Designing a nanobody against a PBP domain-containing protein

A lone tyrosine on a strand marks a binding site otherwise built from loops, on a PBP domain-containing protein from Oceanospirillales. Every structure and outcome described here is computed, and none comes from a laboratory measurement.

The target sequence: MHPIWRSLPLILLLMLLTRSGALYAEQTQIIAHPGVPVSYLSFQQLKAIFTSKQSVWPTGERISLFVLPASHPLQKAFCAEQMRLYCYQLERSWQRLLYSGFGTPPQQVEDERQLVQKVASTPGAIGFARKDYVDTQIKIIRVR

The starting nanobody: EVQLVESGGGLVQAGGSLRLSCVASGITLSGYDMAWYRQPPGNERDWVATIGERYKYYADSVKGRFTVSRDNAKNTLYLQMNSLEPEDTATYYCWDPDDQIWGQGTLVTVSS

This is the structural model for those sequences.
């Protein structure tokens, strides 16, 4: 006789551990200059923007794309969560644009503070930050 | 079906004030971001202000002089423009980012 309820405390502990693990997981949000003319992006639009396949906003203003180094933990979280890619795959798409002479690769900054500052001060700018980052000078873009 | 109609533009002396209105139909303004843009003569369209649910944002050139607001009962977006300067001369447009619709614009001319 092997009652299933003997394993219930272990299952509940595993559920608690996964919930606690989610509390420690870094989550990202898409940020933009307040003058960027959209409030939301689809996943397809977000991918087109961050791979530099879309270079203008609906109003015709140029997109200024800011990112972190591929080694930065927040960049890795962005790649995994928002792009559903390893960062090296995203970096290769930018390198193809550079070698082809078409498109504008993203501007790389060193840390999150610089990324937020560049986005806040650059018309047409888009980037990312940790979900708990609070700044009244940036606009949060919803992804649908 | 979504329409935005701007009004309230006109000729005003430098230092004066003007209030623009943008009446929306086919959409409820509450819960969405709305924006004002302007196009000076012979120039590109520039962002002026954005109103969201919790925050208002302004271009540096208009901070402290312009105030964006909305009246949900009238489904109307407002731009209060104080201390107007000749550089504020432009056609002013409201913008619905979710539907990507412009209004037809209202001309503001600021004379010195």
């Amino acid at each position: 006789m092997h009652p299933i309820w003997r394993s219930l405390p272990l299952i509940l502990l595993l559920m608690l551990l996964t919930r606690s693990g989610a509390l420690y997981a870094e989550q990202t949000q898409i940020i933009a200059h307040p003058g960027v003319p959209v409030s939301y992006l689809s996943f397809q639009q977000l991918k087109a923007i961050f791979t530099s396949k879309q270079s203008v906003w609906p109003t015709g203003e140029r997109i200024s794309l800011f990112v972190l180094p591929a080694s930065h933990p927040l960049q890795k979280a962005f790649c995994a969560e928002q792009m559903r890619l390893y960062c090296y795959q995203l970096e290769r798409s930018w390198q193809r644009l550079l070698y082809s002479g078409f498109g504008t690769p993203p501007q790389q900054v060193e840390d999150e503070r610089q990324l937020v500052q560049k986005v806040a001060s650059t018309p047409g700018a888009i980037g990312f930050a940790r979900k708990d980052y609070v700044d009244t000078q940036i606009k949060i873009i919803r992804v649908r | 079906e979504v329409q935005l109609v701007e009004s309230g533009g006109g000729l005003v002396q430098a230092g004066g004030s003007l209030r623009l209105s943008c009446v929306a139909s086919g959409i409820t303004l509450s819960g969405y971001d709305m924006a004002w843009y302007r196009q000076p003569p012979g120039n590109e369209r520039d962002w002026v202000a954005t109103i969201g649910e919790r925050y208002k944002y302004y271009a540096d050139s208009v901070k402290g002089r312009f105030t964006v607001s909305r009246d949900n009962a009238k489904n109307t977006l407002y731009l209060q423009m104080n201390s107007l300067e000749p550089e504020d001369t432009a056609t002013y447009y409201c913008w619905d980012p979710d539907d990507q619709i412009w209004g037809q614009g209202t001309l503001v001319t600021v004379s010195s």

Residues are numbered sequentially along each chain, not by an antibody scheme. All mutations are in the nanobody, and each mutant is compared with the baseline, the best design up to that point.

1. What does Gly31Thr + Tyr57Glu + Asp98Arg, one mutation in each CDR, do to the starting design? It is predicted to be deleterious. In the baseline, Gly31 only grazes target Arg142, Asp98 rests on target Tyr40, and Tyr57 lies against target Pro34 and Ile138, hydrogen bonding to the latter's backbone. The mutant has no reliable placement. Trading a ring for a charge beside nonpolar residues may be costly, but the three effects cannot be separated.

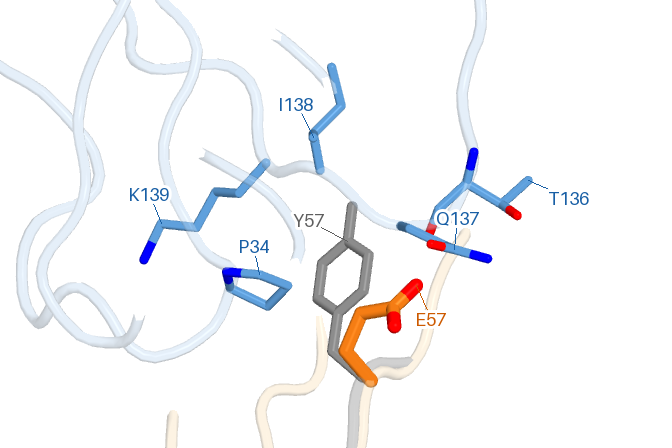
Tyr57Glu overlaid on the earlier pose near target Pro34 and Ile138, with the old side chain gray, the new one orange and target residues blue. These views use one predicted model apiece and draw its polar contacts as dashes; the text counts only contacts that most of the models share.

2. How does Tyr57Ala + Trp95Asp + Pro97Leu compare? It is inferior by the score, and its pose is uncertain. In the baseline's CDR3, Trp95 covers target Pro37 and hydrogen bonds to its backbone, while Pro97 touches target Val38. Prolines pack well against aromatic faces, so removing both Tyr57 and Trp95 plausibly strips away useful surface.

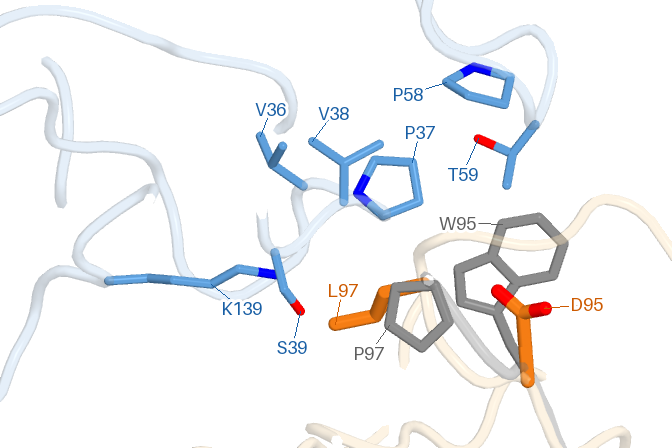
Pro97Leu and Trp95Asp overlaid on the earlier pose, near target Pro37 and Val38.

3. What follows from Asp33Glu + Tyr57Leu + Asp98Trp? The modelled interface deteriorates. Asp33, in CDR1, hydrogen bonds to target Ser39 in the baseline, while residues 57 and 98 meet target Pro34 and Tyr40. With no dependable pose for the mutant, the contacts cannot show which mutation is responsible.

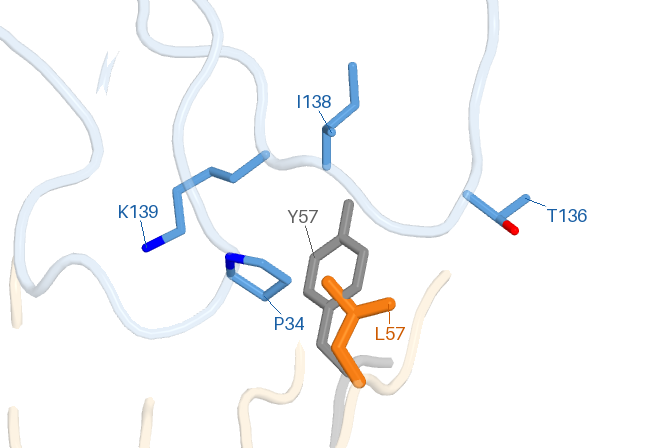
Tyr57Leu beside target Pro34, Thr136, Ile138 and Lys139.

4. What about two aliphatic side chains, Asp33Leu + Tyr57Ile? The result is a predicted loss, without a settled pose. Leucine cannot reproduce the hydrogen bond to target Ser39, and isoleucine has neither tyrosine's flat face nor its hydroxyl. Either could matter. The starting design remains the baseline.

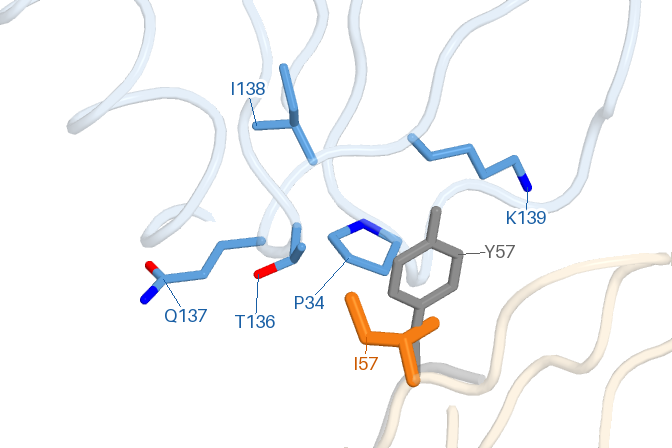
Tyr57Ile overlaid on the earlier pose, near target Pro34 and Ile138.

5. What does Asp33Glu do alone? It is predicted to be beneficial and becomes the baseline. Residue 33 exchanges its hydrogen bond to target Ser39 for packing and a salt bridge with target Lys139. The extra methylene apparently brings the carboxylate within reach of the lysine. Nanobody Asp98 now hydrogen bonds to target Ser39, although Tyr57 stops packing against target Ile138. A useful mutation was thus hidden among the others in mutant 3.

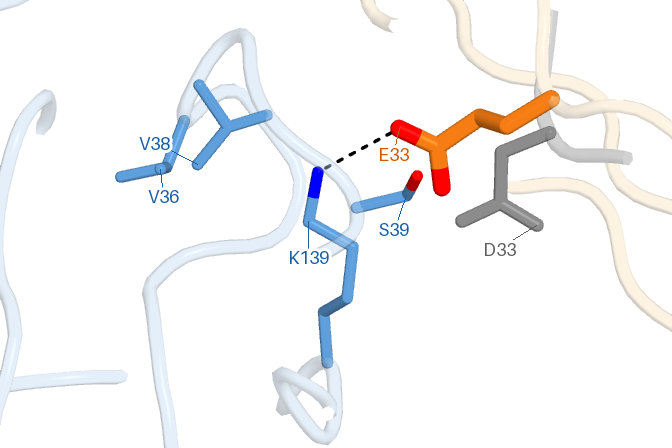
Asp33Glu with target Ser39 and Lys139.

6. How does Tyr57Phe + Asp98Arg fare on this baseline? The modelled interface improves, and both mutations are kept. Tyr57 lay against target Pro34 and Thr136 and bonded to the backbone of target Ile138. Phe57 gives up that bond and packs on target Pro34 and Lys139, whose long hydrocarbon stem can suit a ring. Arg98 has no lasting partner, whereas Asp98 met target Ser39 and Tyr40, and Pro97 loosens from target Val38. This mutant alone cannot divide the credit.

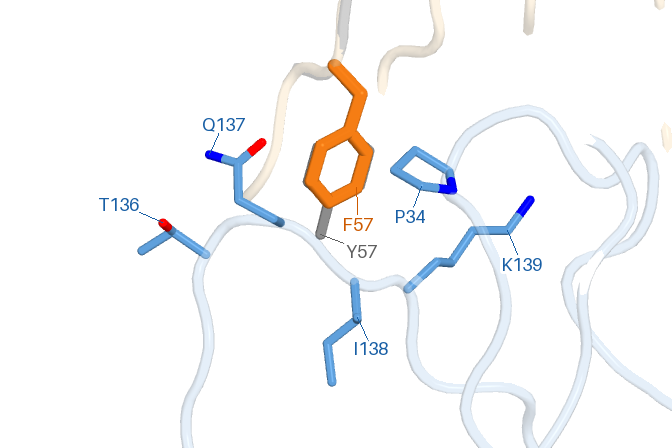
Tyr57Phe among target Pro34, Thr136, Ile138 and Lys139.

7. What happens with Phe57Tyr, leaving Arg98 in place? The reversion is predicted to diminish binding. Tyrosine keeps the contact with target Pro34 and regains the hydrogen bond to the backbone of target Ile138, but both it and nanobody Glu33 stop packing against target Lys139. This isolates an advantage for Phe57, and suggests that enclosing the lysine is worth more than the hydrogen bond.

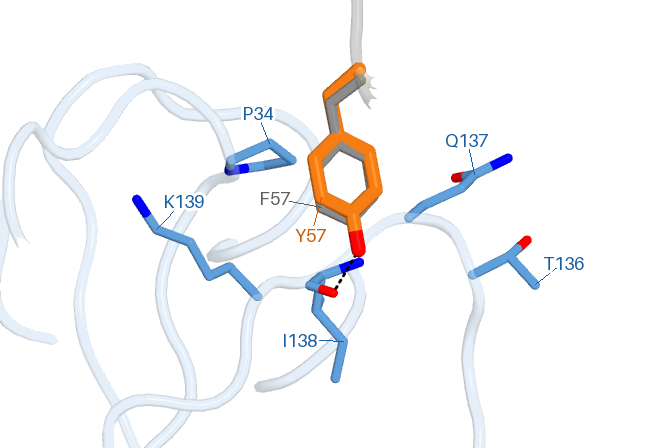
Phe57Tyr near target Pro34, Ile138 and Lys139.

8. Where does Thr50Arg + Phe57Leu + Trp95Asn rank? It is far inferior by the score, with no trustworthy pose. In the baseline, Thr50 of CDR2 just brushes target Pro34, Phe57 sits against target Pro34 and Lys139, and Trp95 spans target Pro37, Pro58 and Thr59. Two rings disappear as a long, charged side chain arrives, and any of these changes could contribute.

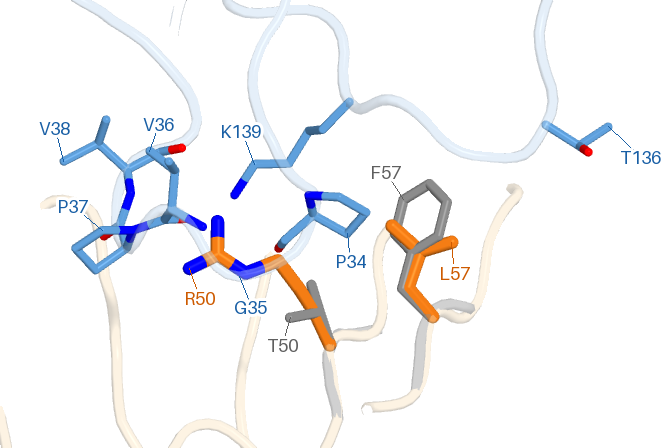
Phe57Leu and Thr50Arg overlaid on the earlier pose, near target Pro34 and Lys139.

9. What is the effect of Glu33Leu by itself? It brings a large predicted loss. Glu33 packs against target Ser39 and Lys139 and pairs with the lysine's charge, whereas the leucine mutant finds no convincing pose. Leucine offers similar bulk but no carboxylate, so this position appears to need polar chemistry.

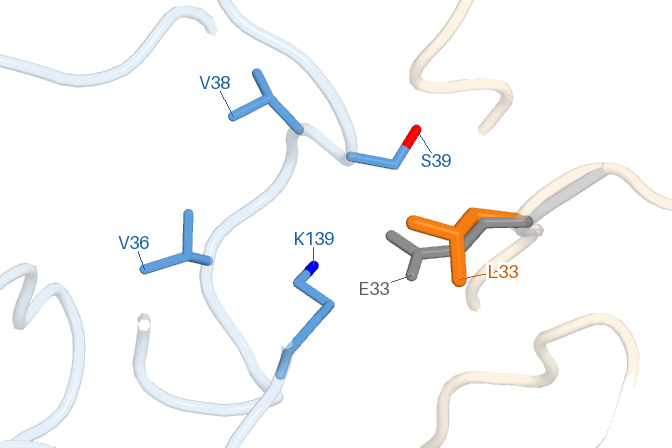
Glu33Leu overlaid on the earlier pose, near target Ser39 and Lys139.

10. And Phe57Leu by itself? It is predicted to be strongly deleterious. The phenylalanine's contacts with target Pro34 and Lys139 give way to an uncertain placement. Both side chains are hydrophobic, so shape is the likely difference: a broad ring may bridge these residues where a shorter, branched chain cannot. That also fits tyrosine's ability to hold a pose here.

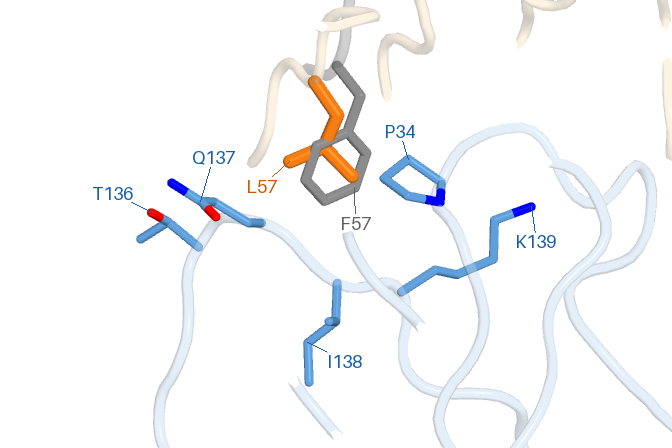
Phe57Leu beside target Pro34 and Lys139.

11. What comes of Tyr32Asp + Arg54Ser + Pro97Gln, again one mutation per CDR? This is a predicted gain, and all three enter the baseline. Positions 32 and 54 make no steady contact before or after. Pro97 only skimmed target Pro37 and Val38, but Gln97 packs along target Val38, Ser39 and Tyr40. It hydrogen bonds to the backbone of the last two and to the serine's side chain. An amide that both donates and accepts suits this stretch, making Gln97 the likeliest contributor, though it is not tested alone.

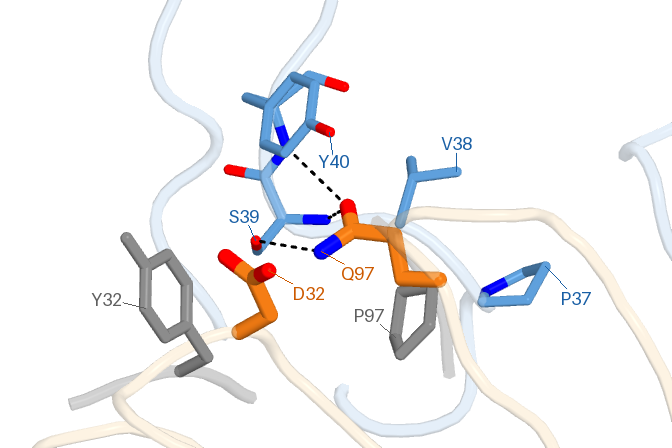
Pro97Gln and Tyr32Asp, with target Val38, Ser39 and Tyr40.

12. How does the design respond to Thr50Tyr? The modelled interface deteriorates sharply, and the pose becomes unreliable. Thr50 makes only glancing contact with target Pro34, but that need not mean there is spare room. A ring here may crowd the loop already held by nanobody Trp47 and Phe57.

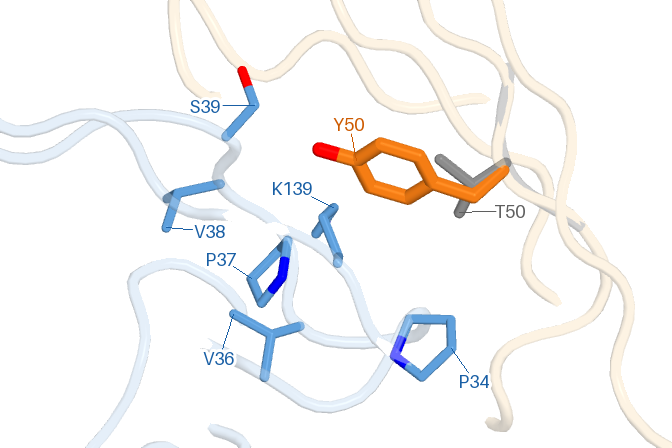
Thr50Tyr overlaid on the earlier pose, near target Pro34, Val36 and Pro37.

13. What does Glu33Asp + Tyr55Lys + Arg98Glu yield? It is inferior by the score. Asp33 hydrogen bonds to target Ser39 but loses the salt bridge to target Lys139, and Phe57 also leaves the lysine. Gln97 gains contact with target Pro37 and a bond to Lys139, but loses its packing and backbone bond at Ser39. Thr50 adds a bond to the backbone of target Pro34, while residues 55 and 98 hardly reach the target in either form. The missing salt bridge is a plausible cause, consistent with mutant 5.

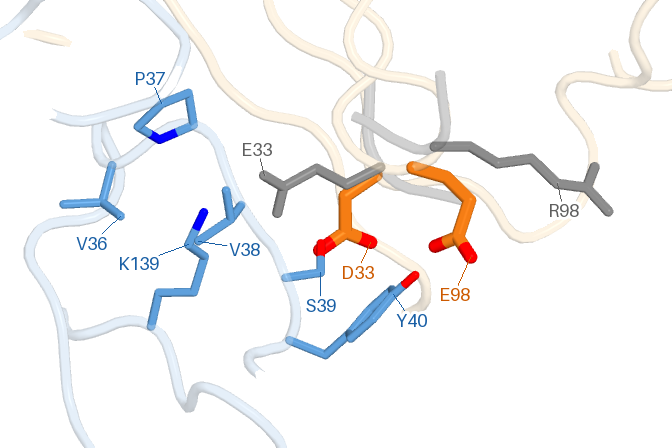
Glu33Asp and Arg98Glu, with target Ser39, Tyr40 and Lys139.

14. What does Thr50Trp do? It is predicted to diminish binding greatly. The threonine's light touch on target Pro34 is replaced by no well-defined pose. Together with the tyrosine result, this suggests too little space for an aromatic side chain.

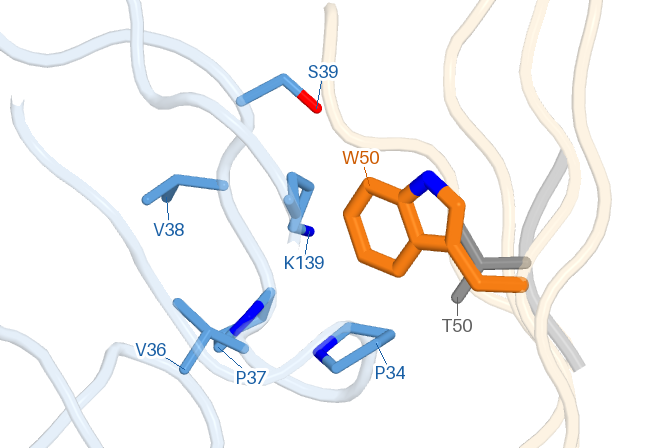
Thr50Trp near target Pro34, Val36 and Pro37.

15. How does Glu33Leu + Thr50Gln + Phe57Tyr compare? The predicted loss is large, and the placement is doubtful. The mutant removes the salt bridge to target Lys139, lengthens the side chain beside target Pro34, and alters the ring lying against target Pro34, Ile138 and Lys139. Glu33Leu and Phe57Tyr each did harm alone on an earlier baseline, so little can be inferred about Gln50.

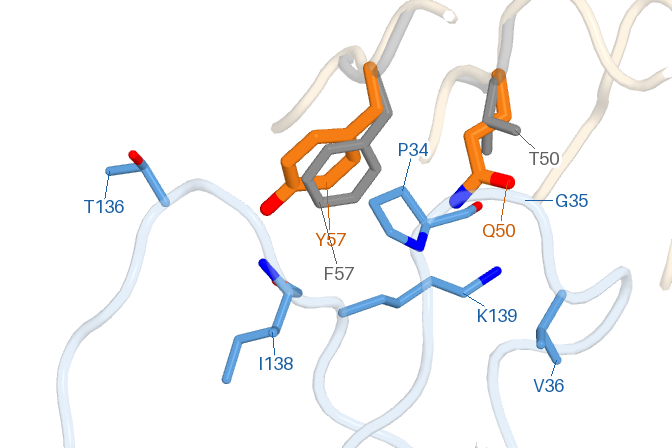
Phe57Tyr and Thr50Gln overlaid on the earlier pose, near target Pro34, Ile138 and Lys139.

The best design is mutant 11, which carries Tyr32Asp + Asp33Glu + Arg54Ser + Tyr57Phe + Pro97Gln + Asp98Arg. It is far superior to the start by the score, and its interface is predicted with confidence.

Its sequence: EVQLVESGGGLVQAGGSLRLSCVASGITLSGDEMAWYRQPPGNERDWVATIGESYKFYADSVKGRFTVSRDNAKNTLYLQMNSLEPEDTATYYCWDQRDQIWGQGTLVTVSS

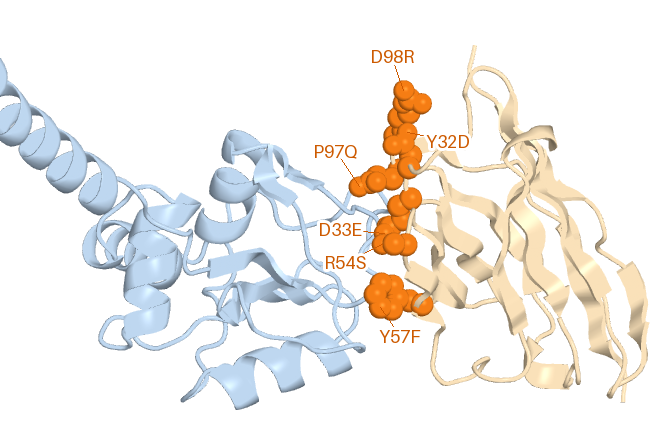
The final complex, with the target pale blue, the nanobody pale orange and side chains that differ from the start as orange spheres.

The predictions favor a binder that engages target Lys139 with two side chains: a glutamate at 33, long enough for a salt bridge, and a phenylalanine at 57 that also covers target Pro34 and Ile138. They appear to favor glutamine at 97, bonding along target Ser39 and Tyr40.

The rest of the modelled interface is retained from the start and not probed singly. Nanobody Trp47 lies against target His33, Pro34 and Gly35, and Tyr37 bonds to the Gly35 backbone. Nanobody Trp95, Gln100 and Trp102 together cover target Pro37, Pro58 and Thr59. Nanobody positions 32, 54 and 98 make little direct contact and show no clear preference.

The predictions argue against leucine at 33 or 57 and against bulky rings at 50, where the small threonine is best kept. Aspartate at 33 and tyrosine at 57 can hold a pose, but each is less favored, apparently because it gives up contact with target Lys139.